The target was an AlpA family transcriptional regulator from Zoogloea, possibly just one domain of it.

Target sequence: MERTQPQSLLPIRSVQAQTNLGRTKIYDLIRKGDFPAPIKLGARTARWPAAAIDAWIQKKIDAQAAA

Starting nanobody, numbered sequentially along the chain: QVQLVESGGGSVQAGGSLRLSCAASGKISSLYFVGWFRQAPGKEREGVAALLVKYGRTYYADSVKGRFTVSLDNAKNTVYLQMNSLKPEDTALYYCAAVRKATLRVFSPEDYDYWGQGTQVTVSA

Predicted starting complex, target first:
């Protein structure tokens, strides 16, 4: 329950909030290889490492700023 | 709601420096981007420099890269734009702007929700 690590695992709602992407768009991007794949913690539980989401966000903004 | 107030504008000769300040009424740590835009007469508003607040990452338009530096003072809840080696083409009304909602477009004015009233920078030859 205590979150003391920088490597937290994010649920879909947090990923959506941090990226402003809908669930369908996130999974479409995963299918295309353009978004970090989740870690499955159970049959219906997907989580994303916070560091992977952070890296993806920064990479995409860097690319947009350079275009 | 966040209110932004710019200050520090003025007139300077080419090669000079100015430092703009953007004081915020709400906590800057809650914002996604805080950035600087400028608009010269007869031109469209363009992005100059911006801070991706969560990561402390900075972005600059090519025309100002190496000359301008954006920074944040959390204690004063203020974002700065240090402008060095100023050129006549830097003459413009400079706006501080911010957005709370995540976006991938750092220099698109339409994505920014909060705007100051602007501070004039005039650079003479």
């Amino acid at each position: 329950m205590e979150r003391t690590q920088p490597q937290s695992l994010l649920p879909i709602r947090s990923v959506q909030a941090q990226t402003n992407l809908g669930r369908t768009k996130i999974y479409d991007l995963i299918r295309k290889g353009d978004f970090p794949a989740p870690i499955k913690l159970g049959a219906r539980t997907a989580r994303w490492p916070a560091a992977a989401i952070d890296a993806w966000i920064q990479k995409k903004i860097d690319a947009q700023a350079a275009a | 709601q966040v209110q932004l107030v710019e200050s520090g504008g003025g007139s300077v000769q080419a090669g000079g420096s100015l430092r703009l300040s953007c004081a915020a009424s709400g906590k800057i740590s809650s914002l996604y981007f805080v950035g600087w835009f400028r608009q010269a007469p007869g031109k469209e508003r363009e992005g100059v420099a911006a801070l991706l607040v969560k990561y402390g990452r900075t972005y600059y338009a090519d025309s100002v890269k190496g000359r301008f530096t954006v920074s944040l003072d959390n204690a004063k809840n203020t974002v700065y734009l240090q402008m060095n080696s100023l050129k006549p083409e830097d003459t413009a009304l400079y706006y501080c702007a911010a957005v709370r909602k995540a976006t991938l477009r750092v220099f698109s004015p339409e994505d920014y929700d909060y705007w100051g009233q602007g501070t004039q920078v005039t650079v003479s030859a």

All structures and changes in binding described here were predicted computationally, and none was confirmed by measurement.

The R57N mutant was predicted to engage the target far less strongly than the starting design did. R57, in the binder's CDR2, had lain against target Q58, hydrogen-bonded to it and formed a salt bridge with target D62. Asparagine is shorter and uncharged, so it probably could not replace that link to D62. The mutant could not be placed reliably on the target, leaving its own contacts unknown.

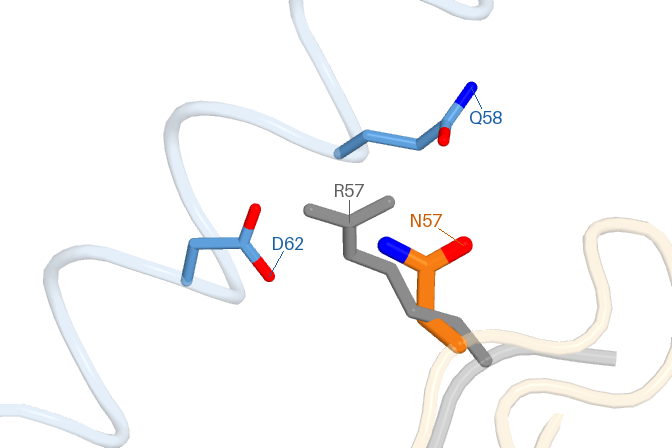
R57N beside target Q58 and D62, with the old side chain gray, the new one orange and target residues blue. Throughout, dashed lines are the polar contacts of just the one model drawn; some don't hold up in repeat predictions, and the text doesn't count them.

With Y32R, in CDR1, predicted affinity fell sharply. The tyrosine had rested against target I61, and the mutant gave no dependable model of the complex. Putting a flexible, charged side chain in place of an aromatic ring plausibly made a poor match for that hydrophobic neighbor. The starting sequence remained the working design.

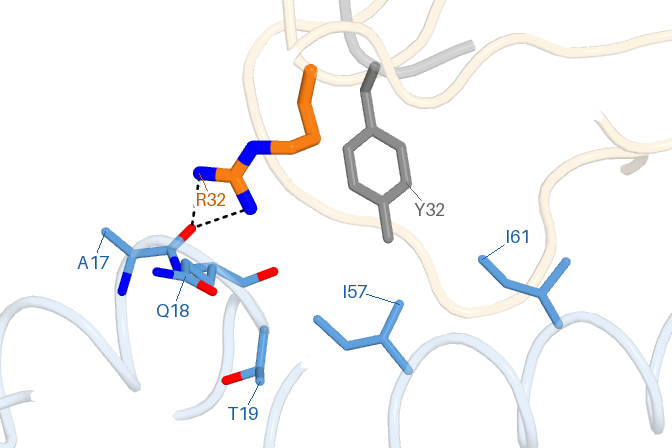
Y32R with target A17, Q18, T19, I57 and I61.

For Y55I and Y59W, made together in CDR2, the computed outcome was a gain. I55 gave up the tyrosine's hydrogen bond to target D54 but still leaned on target D54 and Q58. W59 kept the contact with target I61 and the hydrogen bond to target D62, which an indole NH can donate, while packing less against D62 and A65.

Elsewhere, binder Y32 gained a hydrogen bond to the backbone of target Q18, binder L52 and L104 eased away from target I61, and binder V106 lost its contact with target A65. The nanobody may have settled into a slightly different position, though neither mutation could be credited alone. Both were carried forward into the working design.

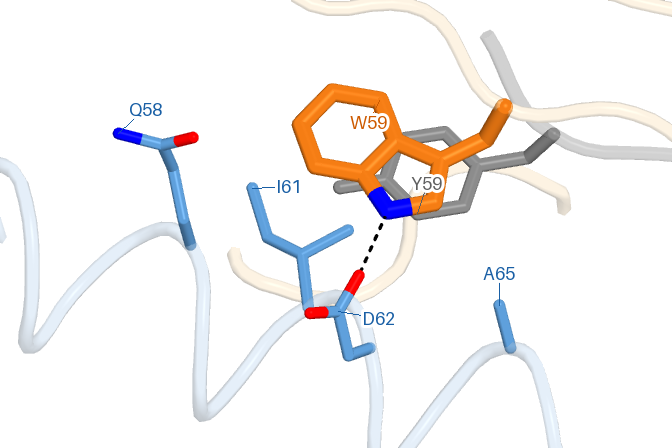
Y59W with target Q58, I61, D62 and A65.

I55S greatly impaired predicted binding. Where isoleucine had covered target D54 and Q58, serine only grazed Q58. Tyrosine and isoleucine had both supplied bulk here, so the position seemed to need a side chain large enough to reach the target helix, even though the residues it met there were polar.

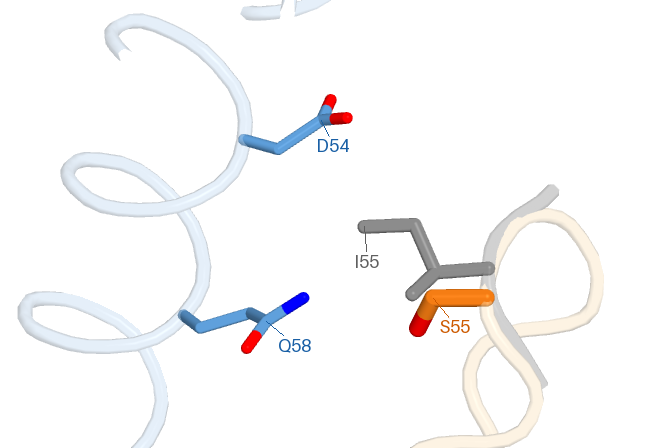
I55S with target D54 and Q58.

The Y32I and K101R double mutant was modelled as binding much more weakly than the working design. Y32 had been hydrogen-bonded to the backbone of target Q18, and K101, in CDR3, had lain against the target's loop residue N20. Isoleucine has no group to make that bond, while arginine keeps the charge of lysine but ends in a broader head. With no reliable placement and two changes at once, the loss could not be apportioned.

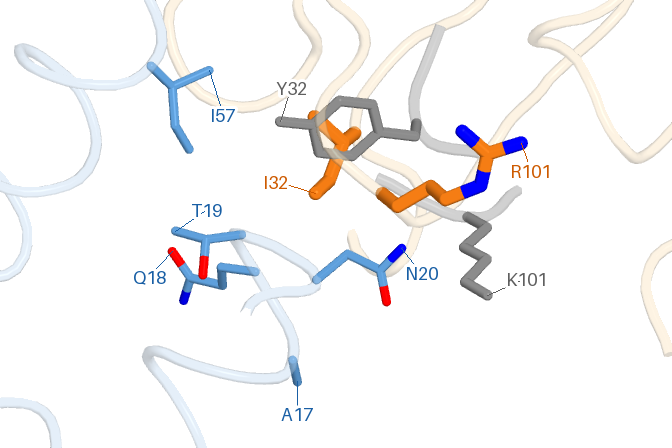
Y32I and K101R with target A17, Q18, T19, N20 and I57.

When Y32F was made, expected affinity dropped steeply. Phenylalanine keeps the ring and removes only the hydroxyl, yet the complex no longer took a well-defined arrangement. This suggested that the hydroxyl, and its likely bond to the backbone of target Q18, mattered in the working design. Neither arginine nor isoleucine would have presented a polar group in the same place.

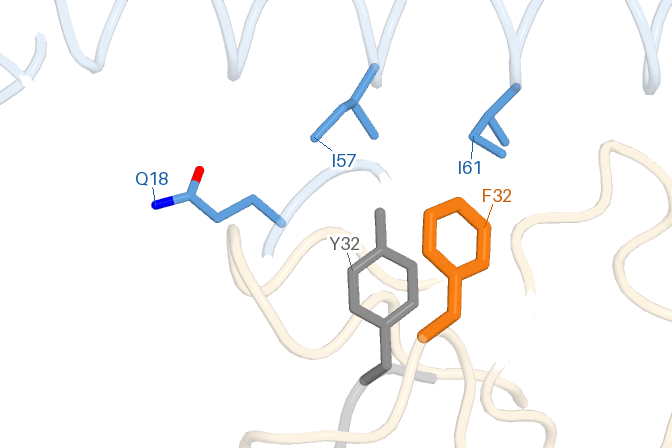
Y32F with target Q18, I57 and I61.

The predicted result of L52F with L104Y was a large loss. L52, in CDR2, had only brushed target I57 and I61, while L104, in CDR3, had nestled against target W56 and K60. Leucine suits an indole ring and the aliphatic stretch of a lysine. Either new aromatic ring may have crowded its site, but the model was too uncertain to show this.

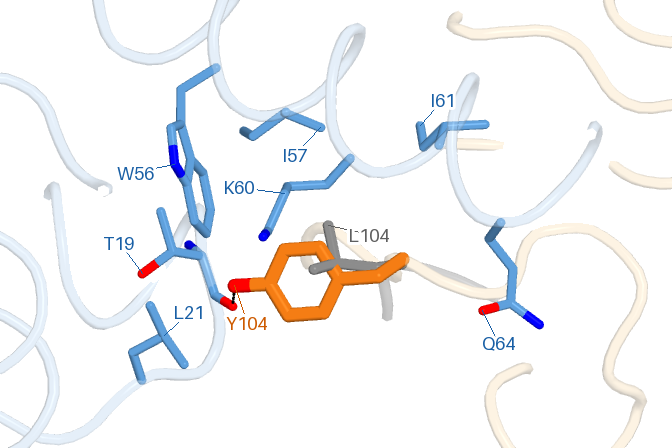
L104Y with target T19, L21, W56, I57, K60, I61 and Q64.

F33Y combined with R57L severely weakened computed binding. F33, in CDR1, had sat against target I61, and tyrosine added a hydroxyl near that nonpolar contact. Leucine at binder position 57 removed the charge that paired with target D62. No trustworthy complex emerged, and although the missing salt bridge echoed R57N, the pair did not reveal what F33Y did by itself.

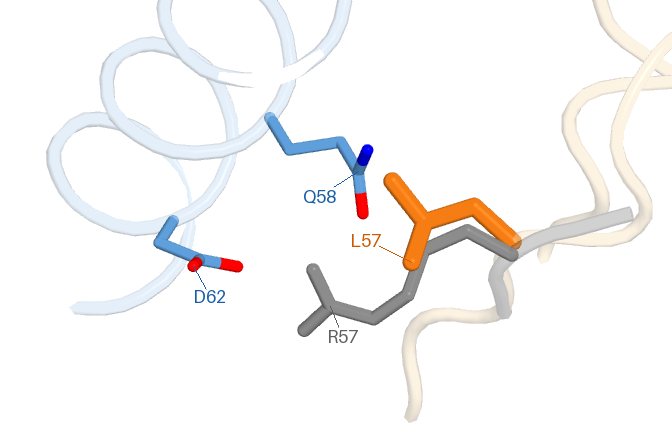
R57L overlaid on the earlier design's pose, with target Q58 and D62.

The mutant carrying R57Y and L104I was predicted to hold the target far less well than the working design. Tyrosine can donate a hydrogen bond but cannot restore arginine's salt bridge to target D62. Isoleucine branches closer to the backbone than leucine and might fit differently against target W56 and K60. The binding mode was unresolved, and either change could have contributed.

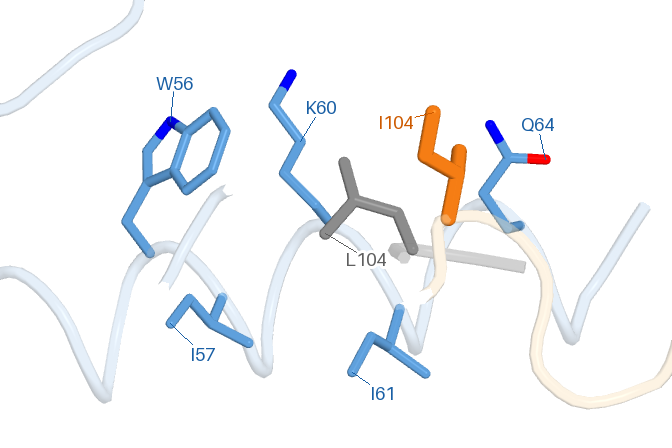
L104I overlaid on the earlier design's pose, with target W56, I57, K60, I61 and Q64.

With K101R and L104Y together, modelled affinity fell a long way. These mutations enlarged the two CDR3 side chains that had met target N20 and target W56 and K60, respectively, and the nanobody found no convincing position. Each had already appeared in another weakened pair, but neither had been isolated, so crowding remained only a possibility.

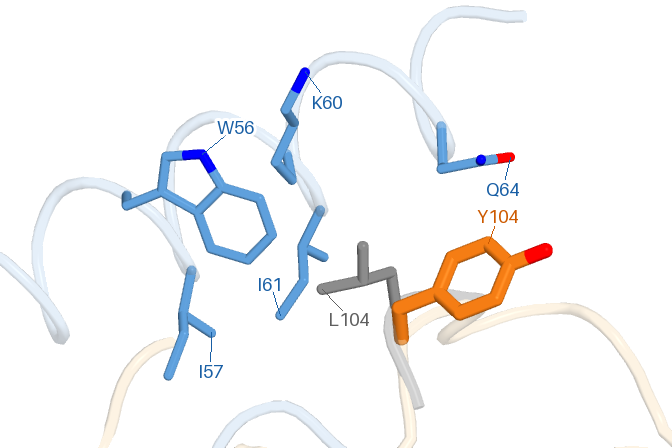
L104Y overlaid on the earlier design's pose, with target W56, I57, K60, I61 and Q64.

For K54R, in CDR2, the predicted outcome was a gain. Like the lysine before it, the binder's R54 lay against target Q18, hydrogen-bonded to it and formed a salt bridge with target D54. The unchanged contacts did not explain the improvement, though the longer side chain and its flat guanidinium group might have served both partners with better geometry. K54R joined Y55I and Y59W in the working design.

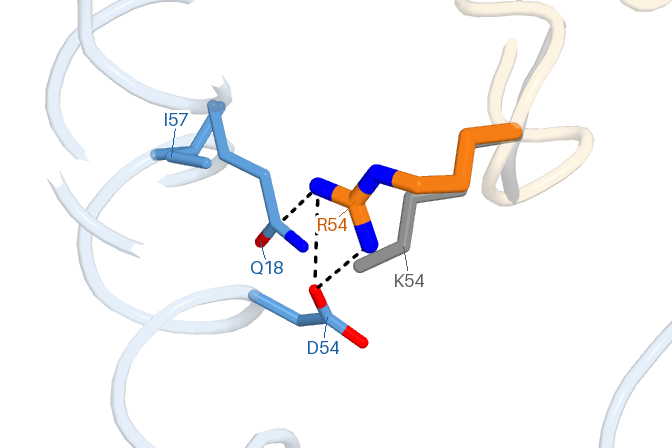
K54R with target Q18, D54 and I57.

R105L, in CDR3, markedly impaired predicted binding and left the complex poorly defined. The arginine had made only glancing contact with target Q64, too little to account for so large an effect. It may have helped shape the loop or supplied useful charge.

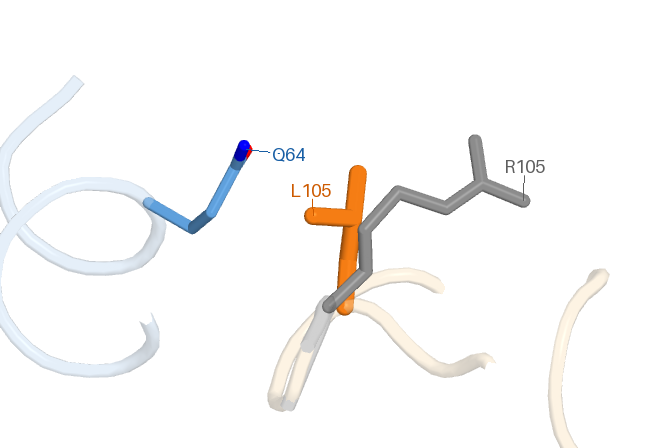
R105L overlaid on the earlier design's pose, with target Q64.

The K101G and L104D mutant was computed to engage the target much less strongly than the working design did. Glycine removed the side chain that had met target N20 and probably made CDR3 more flexible. Aspartate put a charge where leucine had lain against target W56 and K60. It could in principle have paired with that lysine, but no credible complex was obtained, and the two effects could not be separated.

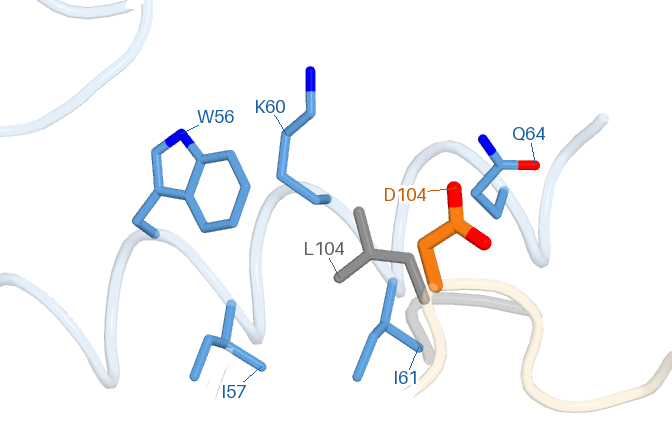
L104D overlaid on the earlier design's pose, with target W56, I57, K60, I61 and Q64.

When R57L was made alone, predicted affinity again dropped sharply, with no dependable placement. The mutation was therefore damaging even without F33Y. Leucine might still have touched target Q58, but it offered nothing to target D62. Since polar asparagine and nonpolar leucine had both fared badly, the likeliest requirement was a long, positively charged side chain.

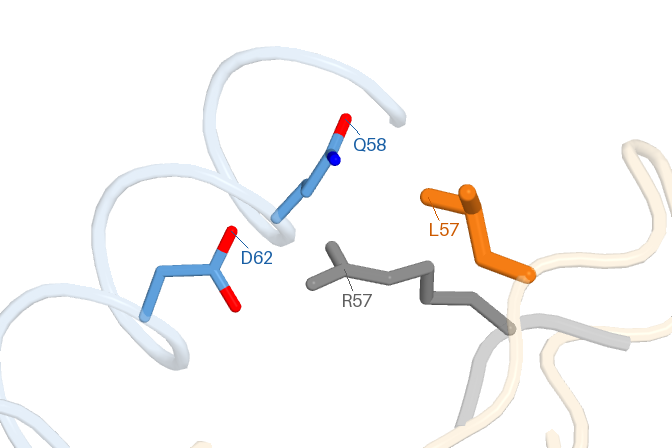
R57L with target Q58 and D62.

The computed outcome for L52G with L104I was a heavy loss. L52 had only light contact with target I57 and I61, but removing its side chain could have left a cavity or loosened CDR2. L104I once more reshaped the residue facing target W56 and K60. The uncertain model could not distinguish these explanations.

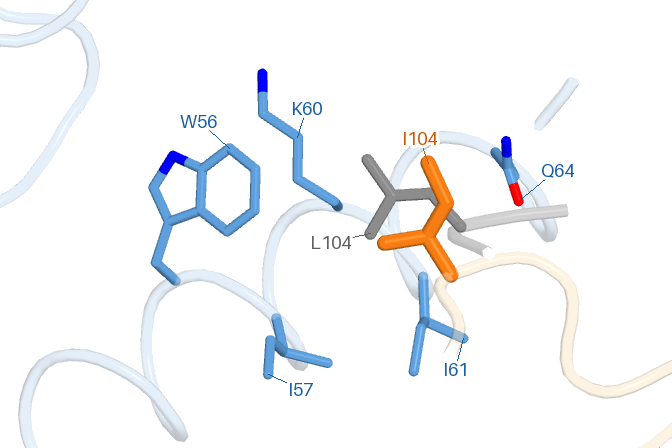
L104I with target W56, I57, K60, I61 and Q64.

T103I together with L104G greatly reduced predicted binding. T103, in CDR3, had just skimmed target I61, and isoleucine offered more hydrophobic surface there. Glycine, however, stripped away the neighboring side chain that had covered target W56 and K60. That seemed the more likely cause, although the mutant could not be positioned with confidence and neither change was tested alone.

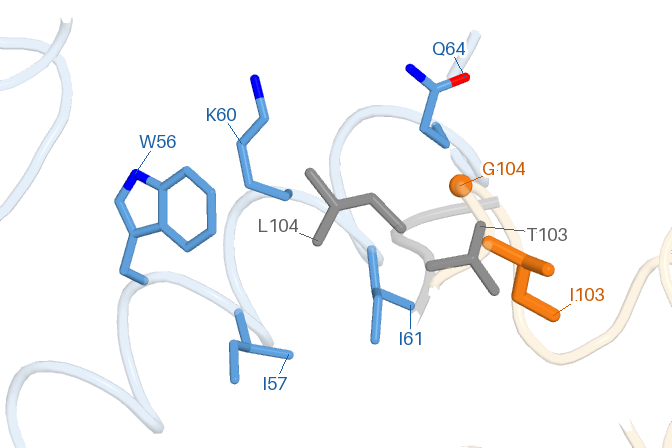
L104G and T103I with target W56, I57, K60, I61 and Q64.

The Y32F and R54S mutant was expected to bind far more weakly than the working design, and it had no well-defined binding mode. Both residues had hydrogen-bonded to target Q18, Y32 to its backbone, and binder R54 had also paired with target D54. Serine is uncharged and probably too short to reach either partner. Y32F had already been damaging alone, so the cost of R54S remained uncertain.

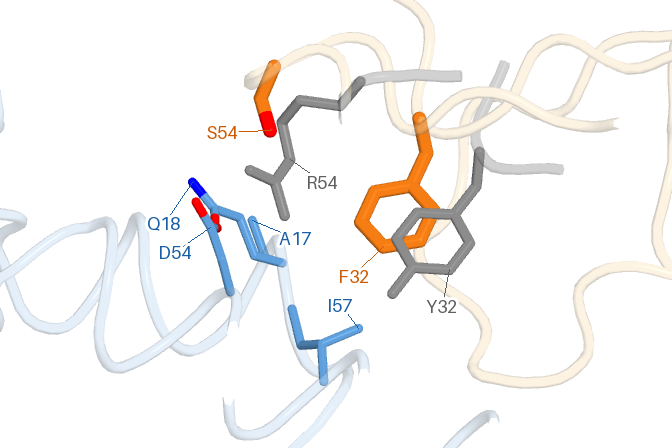
R54S and Y32F with target A17, Q18, D54 and I57.

With K101N, predicted affinity declined steeply and the nanobody's position became unclear. The lysine had rested against target N20 without a hydrogen bond or salt bridge, so the contacts only partly explained the loss. Its long, slender chain may have fitted there in a way that asparagine, like arginine and glycine, could not.

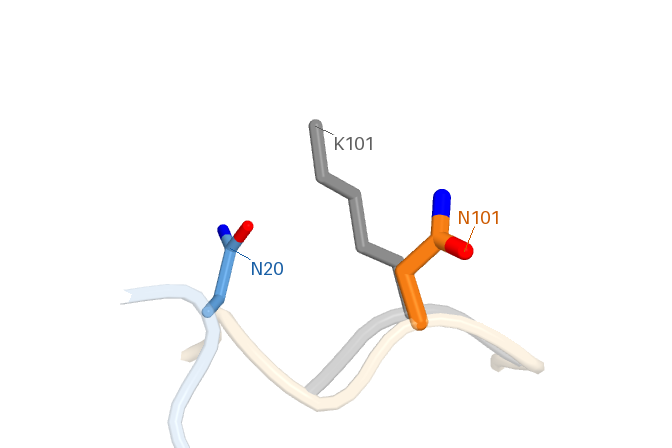
K101N overlaid on the earlier design's pose, with target N20.

For R57F with R105I, the modelled outcome was a large loss, again without a reliable complex. Phenylalanine could not form the salt bridge to target D62, and isoleucine replaced the arginine that had brushed target Q64. Hydrophobic replacements had been harmful at each position separately, so both may have contributed.

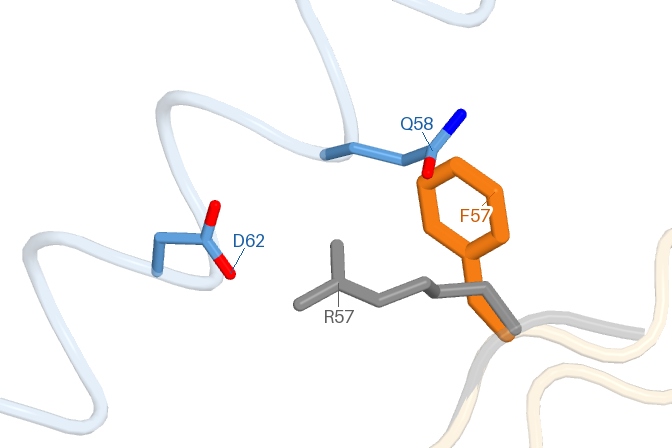
R57F overlaid on the earlier design's pose, with target Q58 and D62.

The best design overall carried K54R, Y55I and Y59W, all in CDR2. It was predicted to bind far better than the starting nanobody, with moderate confidence in its modelled interface.

Final sequence: QVQLVESGGGSVQAGGSLRLSCAASGKISSLYFVGWFRQAPGKEREGVAALLVRIGRTWYADSVKGRFTVSLDNAKNTVYLQMNSLKPEDTALYYCAAVRKATLRVFSPEDYDYWGQGTQVTVSA

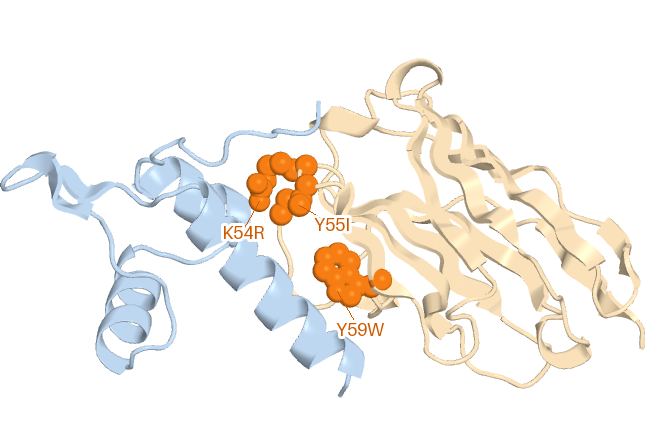
The final complex, with the target pale blue, the binder pale orange and the side chains that differ from the start shown as orange spheres.

For this target, the predictions favored a binder that covered a hydrophobic helical patch and paired with the acidic residues beside it. Binder F33, W59 and V106 gathered around target I61, while L104 lay against target W56 and K60. Long, positive side chains suited the two target aspartates, with binder R54 meeting D54 and binder R57 meeting D62. Binder position 55 needed bulk against target D54 and Q58, and W59 added a hydrogen bond to D62. Along target Q18 to N20, the favored arrangement kept the hydroxyl of binder Y32, the lysine at 101 and the backbone hydrogen bond from binder A102 to N20.

The predictions argued most clearly against removing the charge at binder position 57, shrinking position 55 to serine, or replacing Y32, K101 or R105, even though the last made little direct contact. Every mutant that altered L104 or L52 also did much worse, which favored keeping both leucines, although those positions were only ever changed in combination with another.